# A nanobody against a CopG family transcriptional regulator

The surface covered by this nanobody was a stretch of helix, with exposed leucines among charged side chains, and the loop that followed it. It belonged to a CopG family transcriptional regulator from Frankiaceae, and the sequence used may be only one domain of that protein.

Target: MAVQTEIPRERVSYYLSKPIIDAVERLTLELSLELGKRVTKADVVDGLLTLGLDQRAKLVREIRKSKGL

Starting nanobody: QVQLQESGGGLVQAGGSLRLSCAGSGRLSSLDLIAWFRQAPGKEREFVSSILSSKNEAVYRDSVKGRFTIARDNAANAVYLQMNSLKPEDTAVYYCAAYNKDRNRGYWGQGTQVTVSS

Here is the predicted structure of the unmutated complex.
């Protein structure tokens, strides 16, 4: 069995919109089912942020939309 | 420990409709999520739709939005996938699946074939 080095994790808190909170909770269930392994809220959030953190132009567009700019 | 069985698959012409049913050996309302997946020959299995037991809220992959509807009937202990405006690219084996959060367990049916001819 391969052993992978674990990346350290810390607890942080953010105030998020209700639709995002609900989507993350639904994704934990869906991805746990699809992958056949337990997926936590932390796994989903890390995954989503990893996909999005290098998408600066798209992120600017999303933030402008949410602020009516 | 929960057994799922799909039914309602078959051959249909493009533009047609089918309704898939998923029955369970136990109460489906006790599972946190019921979902449909599909797998076409030579492709990876893909998510189609899900519905939460705690809320009657459904999610769909983009390519089926507006054409497919997932619905739960607790009295019949069944979940349905109504598939309208079917396209040849919808051809696949469709699987009913469910997830139990407390036991961290997924349950899968054996699948039902849907074939959409042009």
């Amino acid at each position: 069995m391969a052993v992978q080095t674990e990346i350290p994790r810390e607890r942080v808190s953010y105030y998020l919109s209700k639709p995002i909170i609900d989507a993350v909770e639904r994704l934990t269930l869906e991805l746990s089912l699809e992958l056949g392994k337990r997926v936590t809220k932390a796994d989903v959030v890390d995954g989503l942020l990893t996909l999005g953190l290098d998408q600066r132009a798209k992120l600017v567009r999303e933030i402008r939309k949410s602020k009516g700019l | 420990q929960v057994q799922l069985q799909e039914s309602g698959g078959g051959l249909v012409q493009a533009g047609g409709s089918l309704r898939l049913s998923c029955a369970g050996s136990g109460r489906l309302s006790s599972l946190d999520l019921i979902a449909w997946f599909r797998q076409a020959p030579g492709k990876e299995r893909e998510f189609v739709s899900s519905i939460l037991s705690s809320k009657n809220e459904a999610v769909y992959r983009d390519s089926v939005k507006g054409r497919f509807t997932i619905a739960r009937d607790n009295a019949a202990n069944a979940v349905y996938l109504q598939m309208n405006s079917l396209k040849p690219e919808d051809t696949a084996v469709y699987y009913c699946a469910a997830y139990n959060k407390d036991r961290n367990r997924g349950y899968w049916g054996q699948g039902t074939q849907v074939t959409v001819s042009s």

All structures and changes in binding described here were predicted, not measured. A script chose the mutations and applied them to the parent, the best design so far. Mutations always refer to the binder, and target residues are labelled as such. Numbering runs sequentially along each chain and follows no antibody scheme.

## The binding loops along the helix

The first candidate combined D32E, I51D, V59A and Y99W. D32 lay against target L29, I51 grazed target R26, V59 rested on that arginine, and Y99 covered target L29, S32 and L33. The variant's predicted grip was looser than before. W99 gave up target L29 and reached toward target K37 and R38, while the other positions kept their partners. Less cover for the leucine may have hurt, as may a charge at the usually buried position 51.

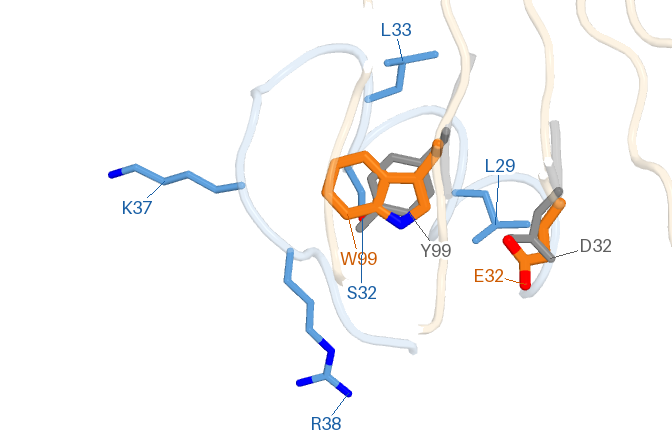
Y99W and D32E near target L29, S32, L33, K37 and R38, with old side chains gray, new ones orange and target residues blue. These views use one predicted model apiece and draw its polar contacts as dashes; the description keeps to bonds found in a majority of the models.

Next came E57S in CDR2 and G106R in CDR3. E57 formed a salt bridge and a backbone hydrogen bond with target R26, whereas G106 hardly reached target L33. The predicted effect was stronger binding, and this candidate became the parent. S57 still hydrogen-bonded to target R26, though the salt bridge was gone. R106 lay along target L33, G36 and K37 and hydrogen-bonded to the backbone of target S32 and K37, while binder K101 gained a backbone hydrogen bond with target R38. Arginine suits the end of a helix, where carbonyls lack partners, and this probably helped, although neither mutation was tested alone.

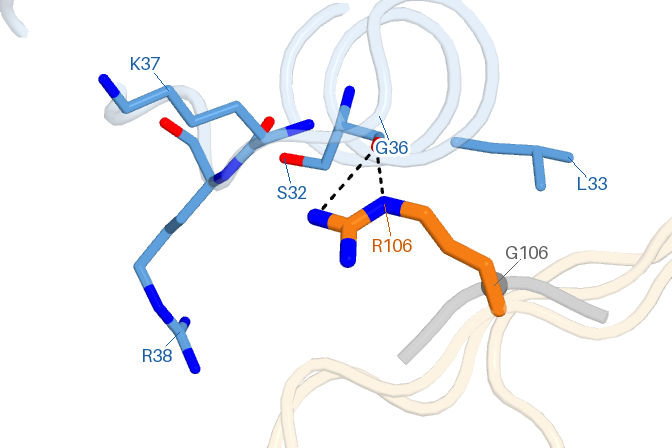
G106R beside target S32, L33, G36, K37 and R38.

A58Y, V59K, A97Y and R106S followed. A58 skimmed target R26, V59 leaned on it, A97 sat against target L33, and R106 held the end of the helix. Under these mutations, predicted affinity fell steeply. No reliable binding arrangement emerged, so the causes are conjectural: tyrosine could have crowded the leucine, and serine lacks arginine's reach.

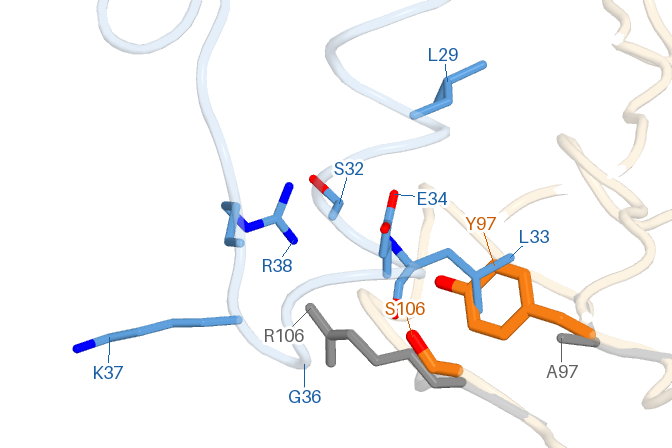
R106S and A97Y laid onto the parent's pose, near target L29, S32, L33 and the loop from G36 to R38.

Another candidate carried L33F, S57Q, A58E and N104W. Binder L33 touched target L29 and E30, S57 bonded to target R26 with A58 at its fringe, and N104 met target R38. The computed verdict was strongly detrimental. The nanobody could not be placed with confidence. Every replacement was larger, making crowding plausible, but no single culprit stood out.

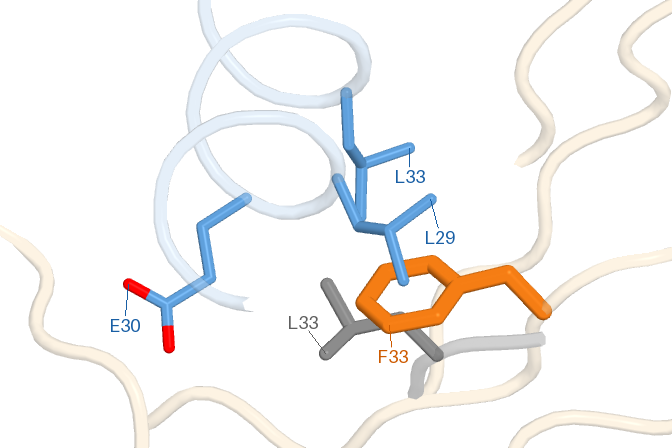
L33F facing target L29, E30 and L33.

L33S and N104P revisited the leucine beside target L29 and E30 and the asparagine beside target R38. The pair was predicted to make the nanobody bind far worse. Again the model settled on no convincing complex. Serine would remove nonpolar surface from the contact, and proline could have distorted CDR3.

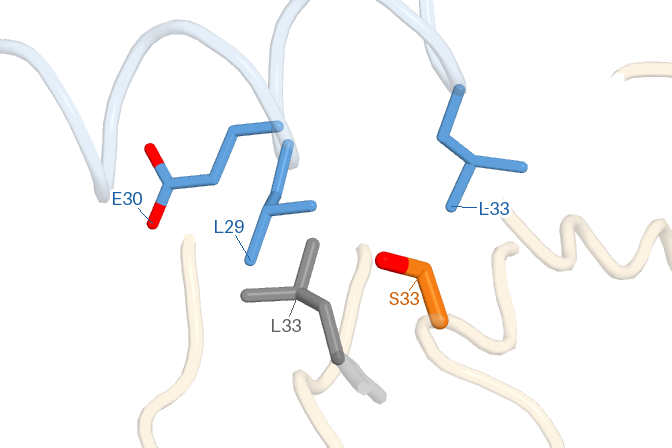
L33S with target L29, E30 and L33.

## Target R26 and the end of the helix

A58P and R106H altered the alanine at the edge of target R26 and the arginine bonded to the target backbone. This variant's modelled hold was much weaker than the parent's. P58 remained peripheral, while H106 touched only target G36 and made neither backbone hydrogen bond. Histidine was probably too short for the job, and proline may also have strained the strand beside CDR2.

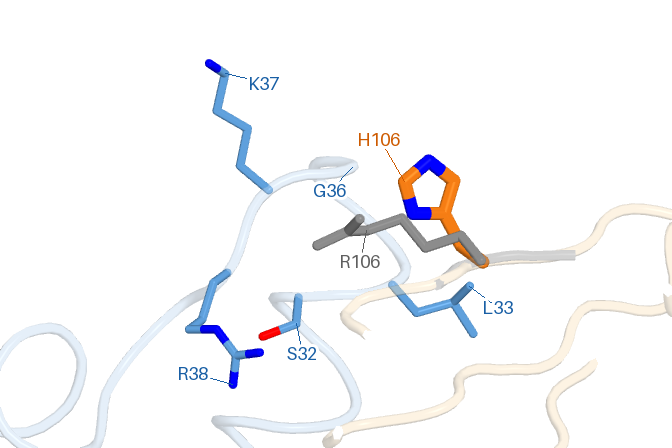
R106H near target S32, L33, G36, K37 and R38.

L52V and V59H changed two nonpolar residues that rested on target R26. Binding was expected to strengthen, and both mutations were carried forward. Each position stayed against the arginine, and H59 added a hydrogen bond to it, while binder S50 and S57 lost theirs. Binder K55 paired with target D22, though it also approached the like-charged target K18. Histidine can offer arginine both a flat face and a hydrogen-bond acceptor, which may explain the gain, but the valine could have contributed.

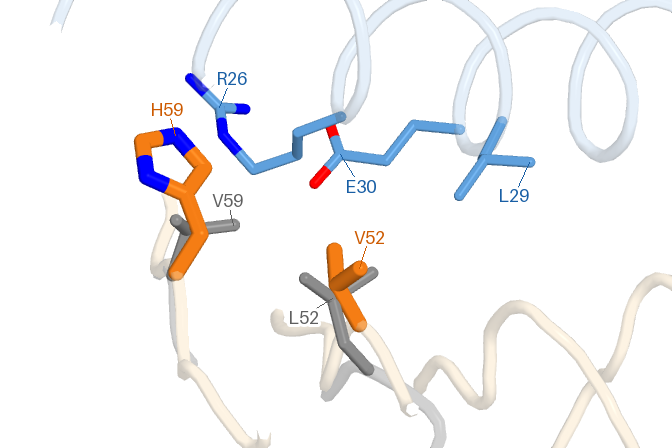
V59H and L52V around target R26, L29 and E30.

K101Y and R106Y put aromatic rings into CDR3. K101 had touched target L29 and shared a backbone hydrogen bond with target R38, and R106 had spanned target S32 to K37. With the two tyrosines, predicted affinity went down. Yet Y101 kept its contacts and added target T28, and Y106 packed broadly and bonded to the backbone of target K37 and R38. The contacts did not explain the decline, although the lost bond to target S32 is one possibility.

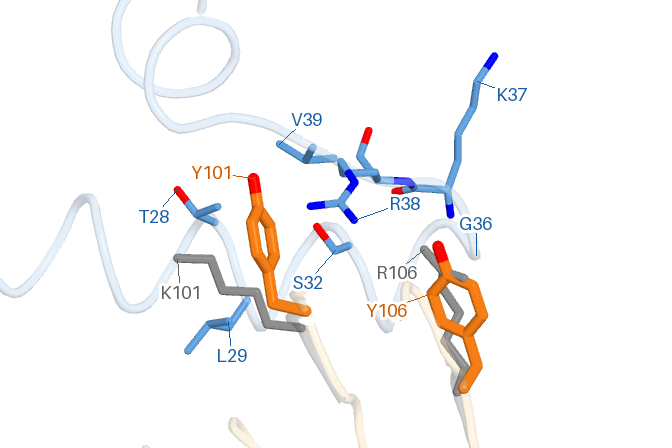
R106Y and K101Y among target T28, L29, S32 and the loop from G36 to V39.

## CDR3 and the exposed leucines

A97F and Y99D replaced the alanine against target L33 and the tyrosine over target L29, S32 and L33. The computation judged them severely harmful. With no trustworthy structure to inspect, one can only infer that phenylalanine overfilled a small space or that aspartate put a charge against the leucines.

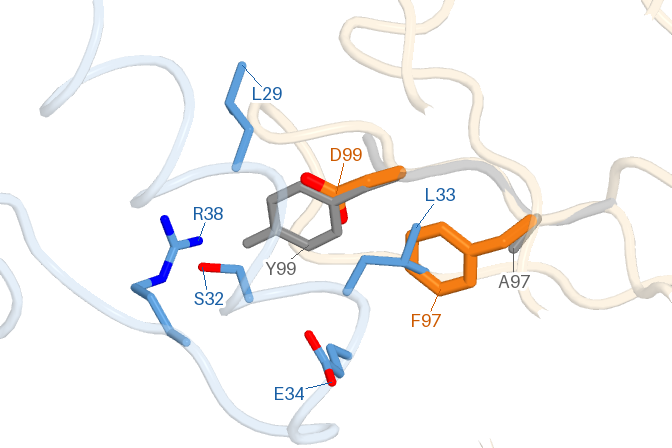
Y99D and A97F superimposed on the parent's pose, near target L29, S32, L33, E34 and R38.

The next candidate paired A98V with R106E. A98 only brushed target L33, whereas R106 packed there and bonded to the nearby backbone. These mutations made the nanobody a poorer binder in the model. V98 stayed marginal, and E106 retained only target L33. A carboxylate cannot donate hydrogen bonds to carbonyls, so the charge reversal seemed the likelier cause.

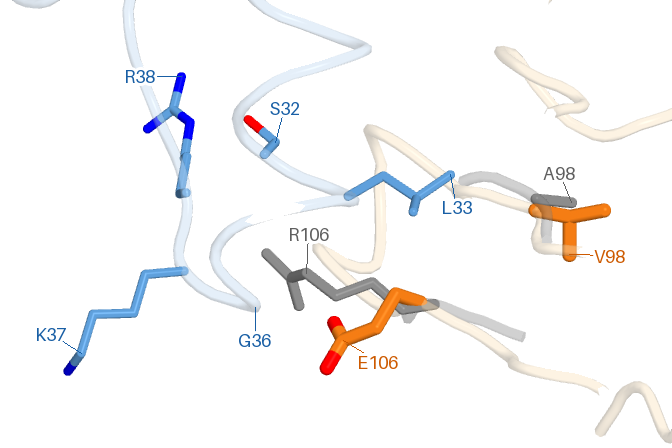
R106E and A98V near target S32, L33 and the loop from G36 to R38.

N104Y and R106H changed the neighbor of target R38 and the arginine at the helix end. The predicted grip loosened. Y104 gained a hydrogen bond to target R38, but H106 merely packed on target L33 and G36, and binder K101 lost its backbone bond. A new bond at the edge apparently did not make up for those lost along the backbone.

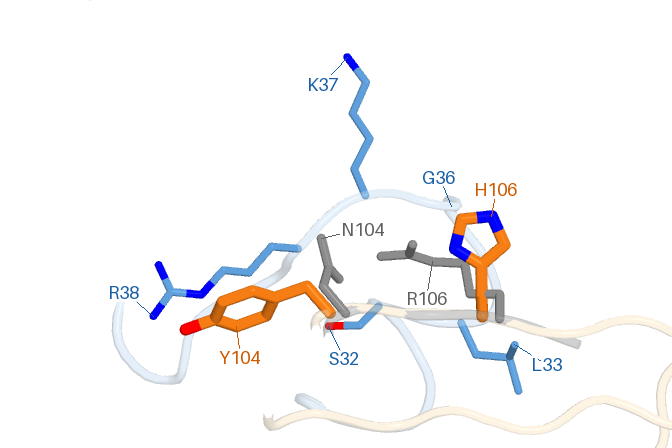
R106H and N104Y beside target S32, L33, G36, K37 and R38.

S50R, Y99W, K101M and R106W came together. S50 hydrogen-bonded to target E30, Y99 covered both target leucines, and K101 and R106 reached from the helix to the loop. The expected result was much weaker binding. The model gave no dependable placement. Arginine might look like a natural partner for target E30, but it and two tryptophans may have been too bulky.

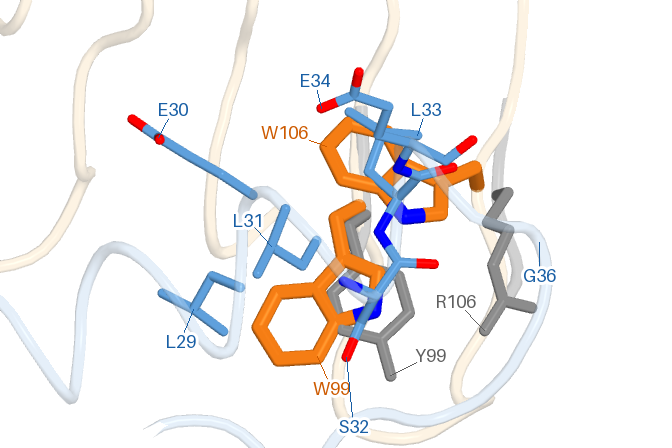
R106W and Y99W overlaid on the parent's pose, along target L29 to E34 and G36.

K55Q, A98D, Y99L and R106I formed the following candidate. K55 paired with target D22 near target K18, A98 bordered target L33, Y99 lay across the leucines, and R106 bonded to the target backbone. Computed affinity dropped sharply. The binding geometry was left uncertain, perhaps because a salt bridge, an aromatic ring and a hydrogen-bond donor were removed at once.

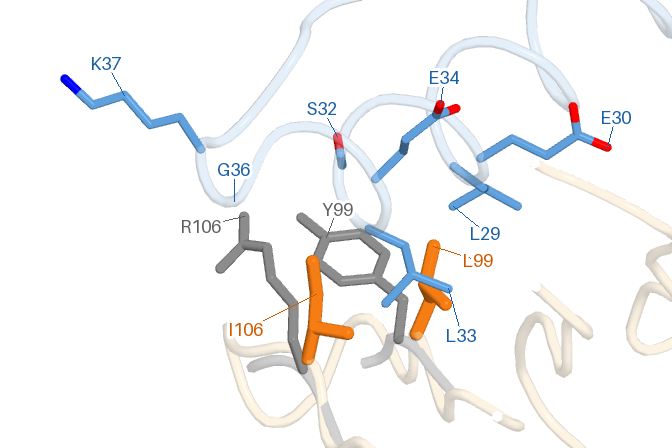
R106I and Y99L placed on the parent's pose, near target L29, E30, S32, L33, G36 and K37.

In CDR1, D32E and L33N changed two residues that touched target L29, with binder L33 also meeting target E30 and L33. The prediction rated the pair highly unfavorable. No credible complex was found. Asparagine is close to leucine in size, so its polarity may have been at fault, although E32 had also appeared in an earlier weakened candidate.

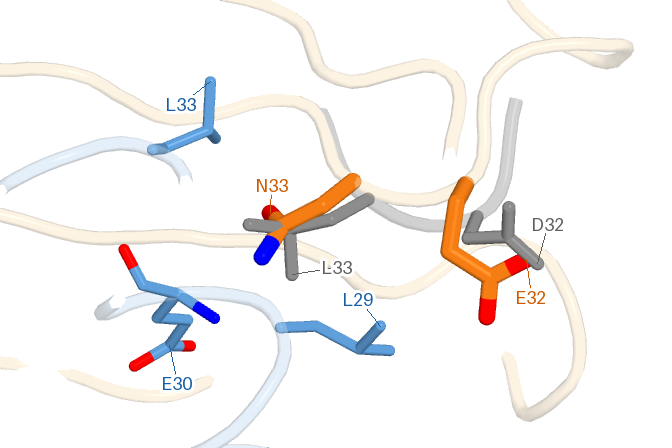
L33N and D32E opposite target L29, E30 and L33.

## The rim at target R38 and the neighboring helix

One candidate combined V52I, D102E, N104D and R106P. V52 rested on target R26, D102 grazed target R38, N104 packed against it, and R106 held the backbone nearby. The nanobody was predicted to bind worse. I52 added target L29, E102 made no lasting contact, D104 stayed on target R38, and binder K55 no longer packed on target D22. P106 kept only target L33, and its lack of a hydrogen-bond donor offered the simplest explanation.

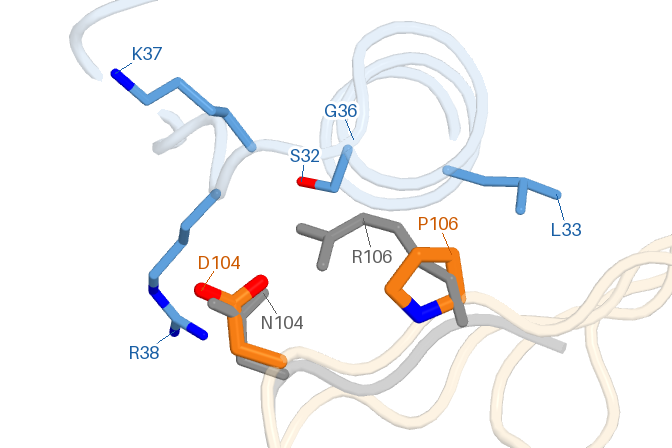
R106P and N104D near target S32, L33, G36, K37 and R38.

S53V, D102S, N104D and R105S were tried next. S53 and R105 had no steady target partner, while D102 lay at the margin of target R38 and N104 against it. The modelled grip tightened, and this candidate became the parent. The mutated positions gained no contacts, and binder K55 stopped packing on target D22, so the contacts did not account for the improvement. An acid near target R38, with a neighboring positive charge removed, might have helped. Since N104D also appeared in the previous candidate, it did not guarantee a gain.

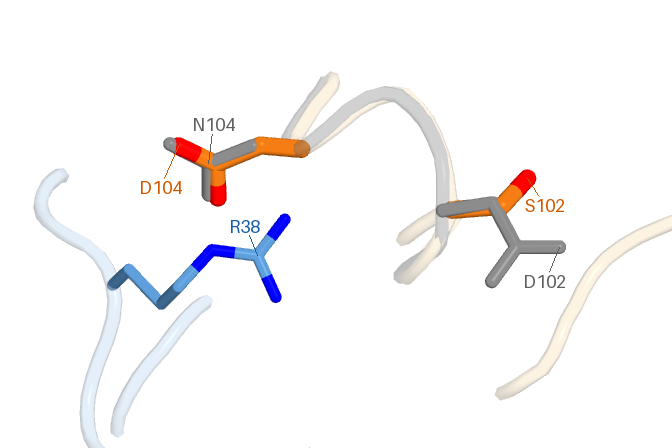
N104D and D102S beside target R38.

D104S and R106K shortened the residue against target R38 and exchanged the backbone-bonding arginine for another cation. The predicted consequence was weaker binding. S104 scarcely reached target R38, K106 packed on target L33 and G36 without hydrogen bonds, and binder K101 lost its backbone bond. This suggested that positive charge could not substitute for arginine's broad guanidinium group, though the serine may share the blame.

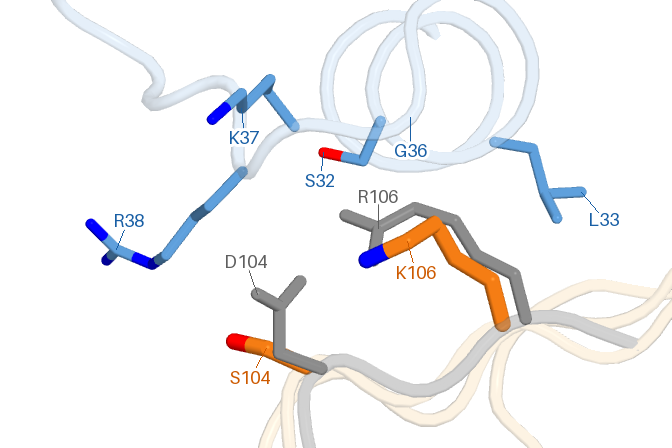
R106K and D104S with target S32, L33, G36, K37 and R38.

L33Y and D104Q changed the leucine against target L29 and E30 and the aspartate against target R38. Predicted affinity went down a long way. Y33 touched both target leucines and hydrogen-bonded to target E30, and Q104 stayed on target R38. However, binder S50 lost target E30 altogether, and K101 lost its backbone bond. The larger ring seemingly made its new contact at the expense of existing ones.

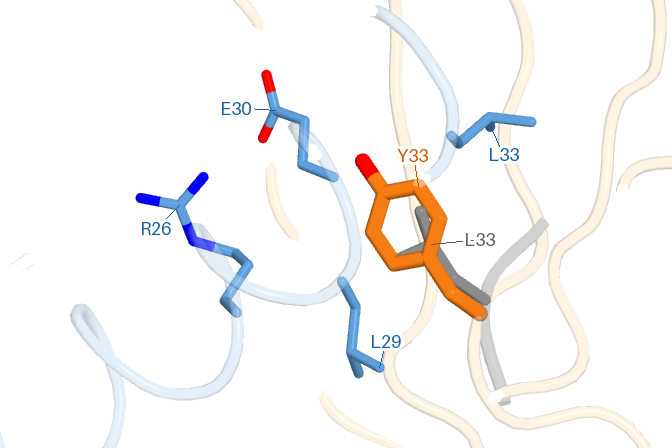
L33Y near target R26, L29, E30 and L33.

A98T and S102D altered residues on the outskirts of target L33 and R38, respectively. The computed verdict was inconsequential, and the parent was retained. Both positions remained marginal, and binder L33 picked up a contact with target L33. Restoring D102 without evident cost hinted that D102S had mattered little in the earlier gain.

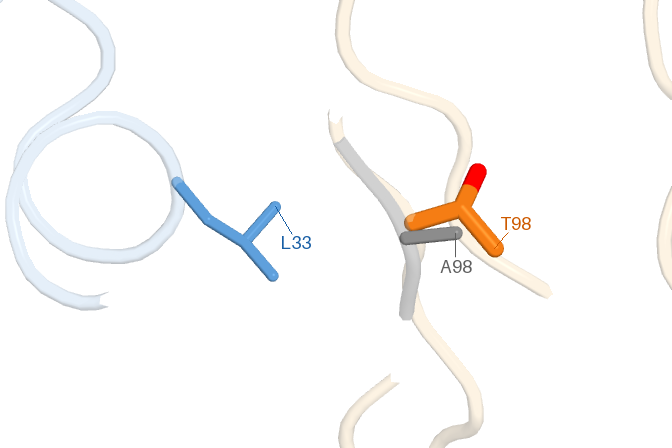
A98T next to target L33.

## The whole interface

The best design carried L52V, S53V, E57S, V59H, D102S, N104D, R105S and G106R. It was predicted to bind far better than the starting nanobody, with moderate confidence in the modelled interface.

Final nanobody: QVQLQESGGGLVQAGGSLRLSCAGSGRLSSLDLIAWFRQAPGKEREFVSSIVVSKNSAHYRDSVKGRFTIARDNAANAVYLQMNSLKPEDTAVYYCAAYNKSRDSRYWGQGTQVTVSS

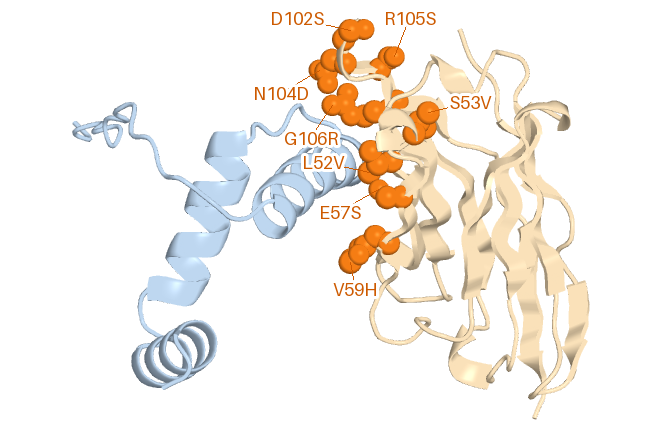
The final complex, with the target pale blue, the binder pale orange and side chains that differ from the start shown as orange spheres.

The predictions favored a close nonpolar fit around target L29 and L33. The binder supplied it with leucine at 33, a small alanine at 97 and tyrosine at 99, supported by framework F37 and W108. Along the helix's charged residues, they favored a small hydrogen-bonding S50 and the ring of F47 at target E30, and H59 with V52 at target R26. Binder K55 ended up paired with target E25, though still near target K18.

At the helix end, the favored residue was arginine at 106, long enough to pack along the loop and bond to the backbone of target S32 and K37. K101 and D104 met target R38 alongside it. Every candidate that replaced R106 was predicted to bind worse, although each carried other mutations too.

With the same caveat, the predictions argued against polar or aromatic replacements for binder L33, large rings at 97, and replacing A58 or Y99. They also gave no reason to pursue a new hydrogen bond at the cost of those already made with target E30 and the loop backbone.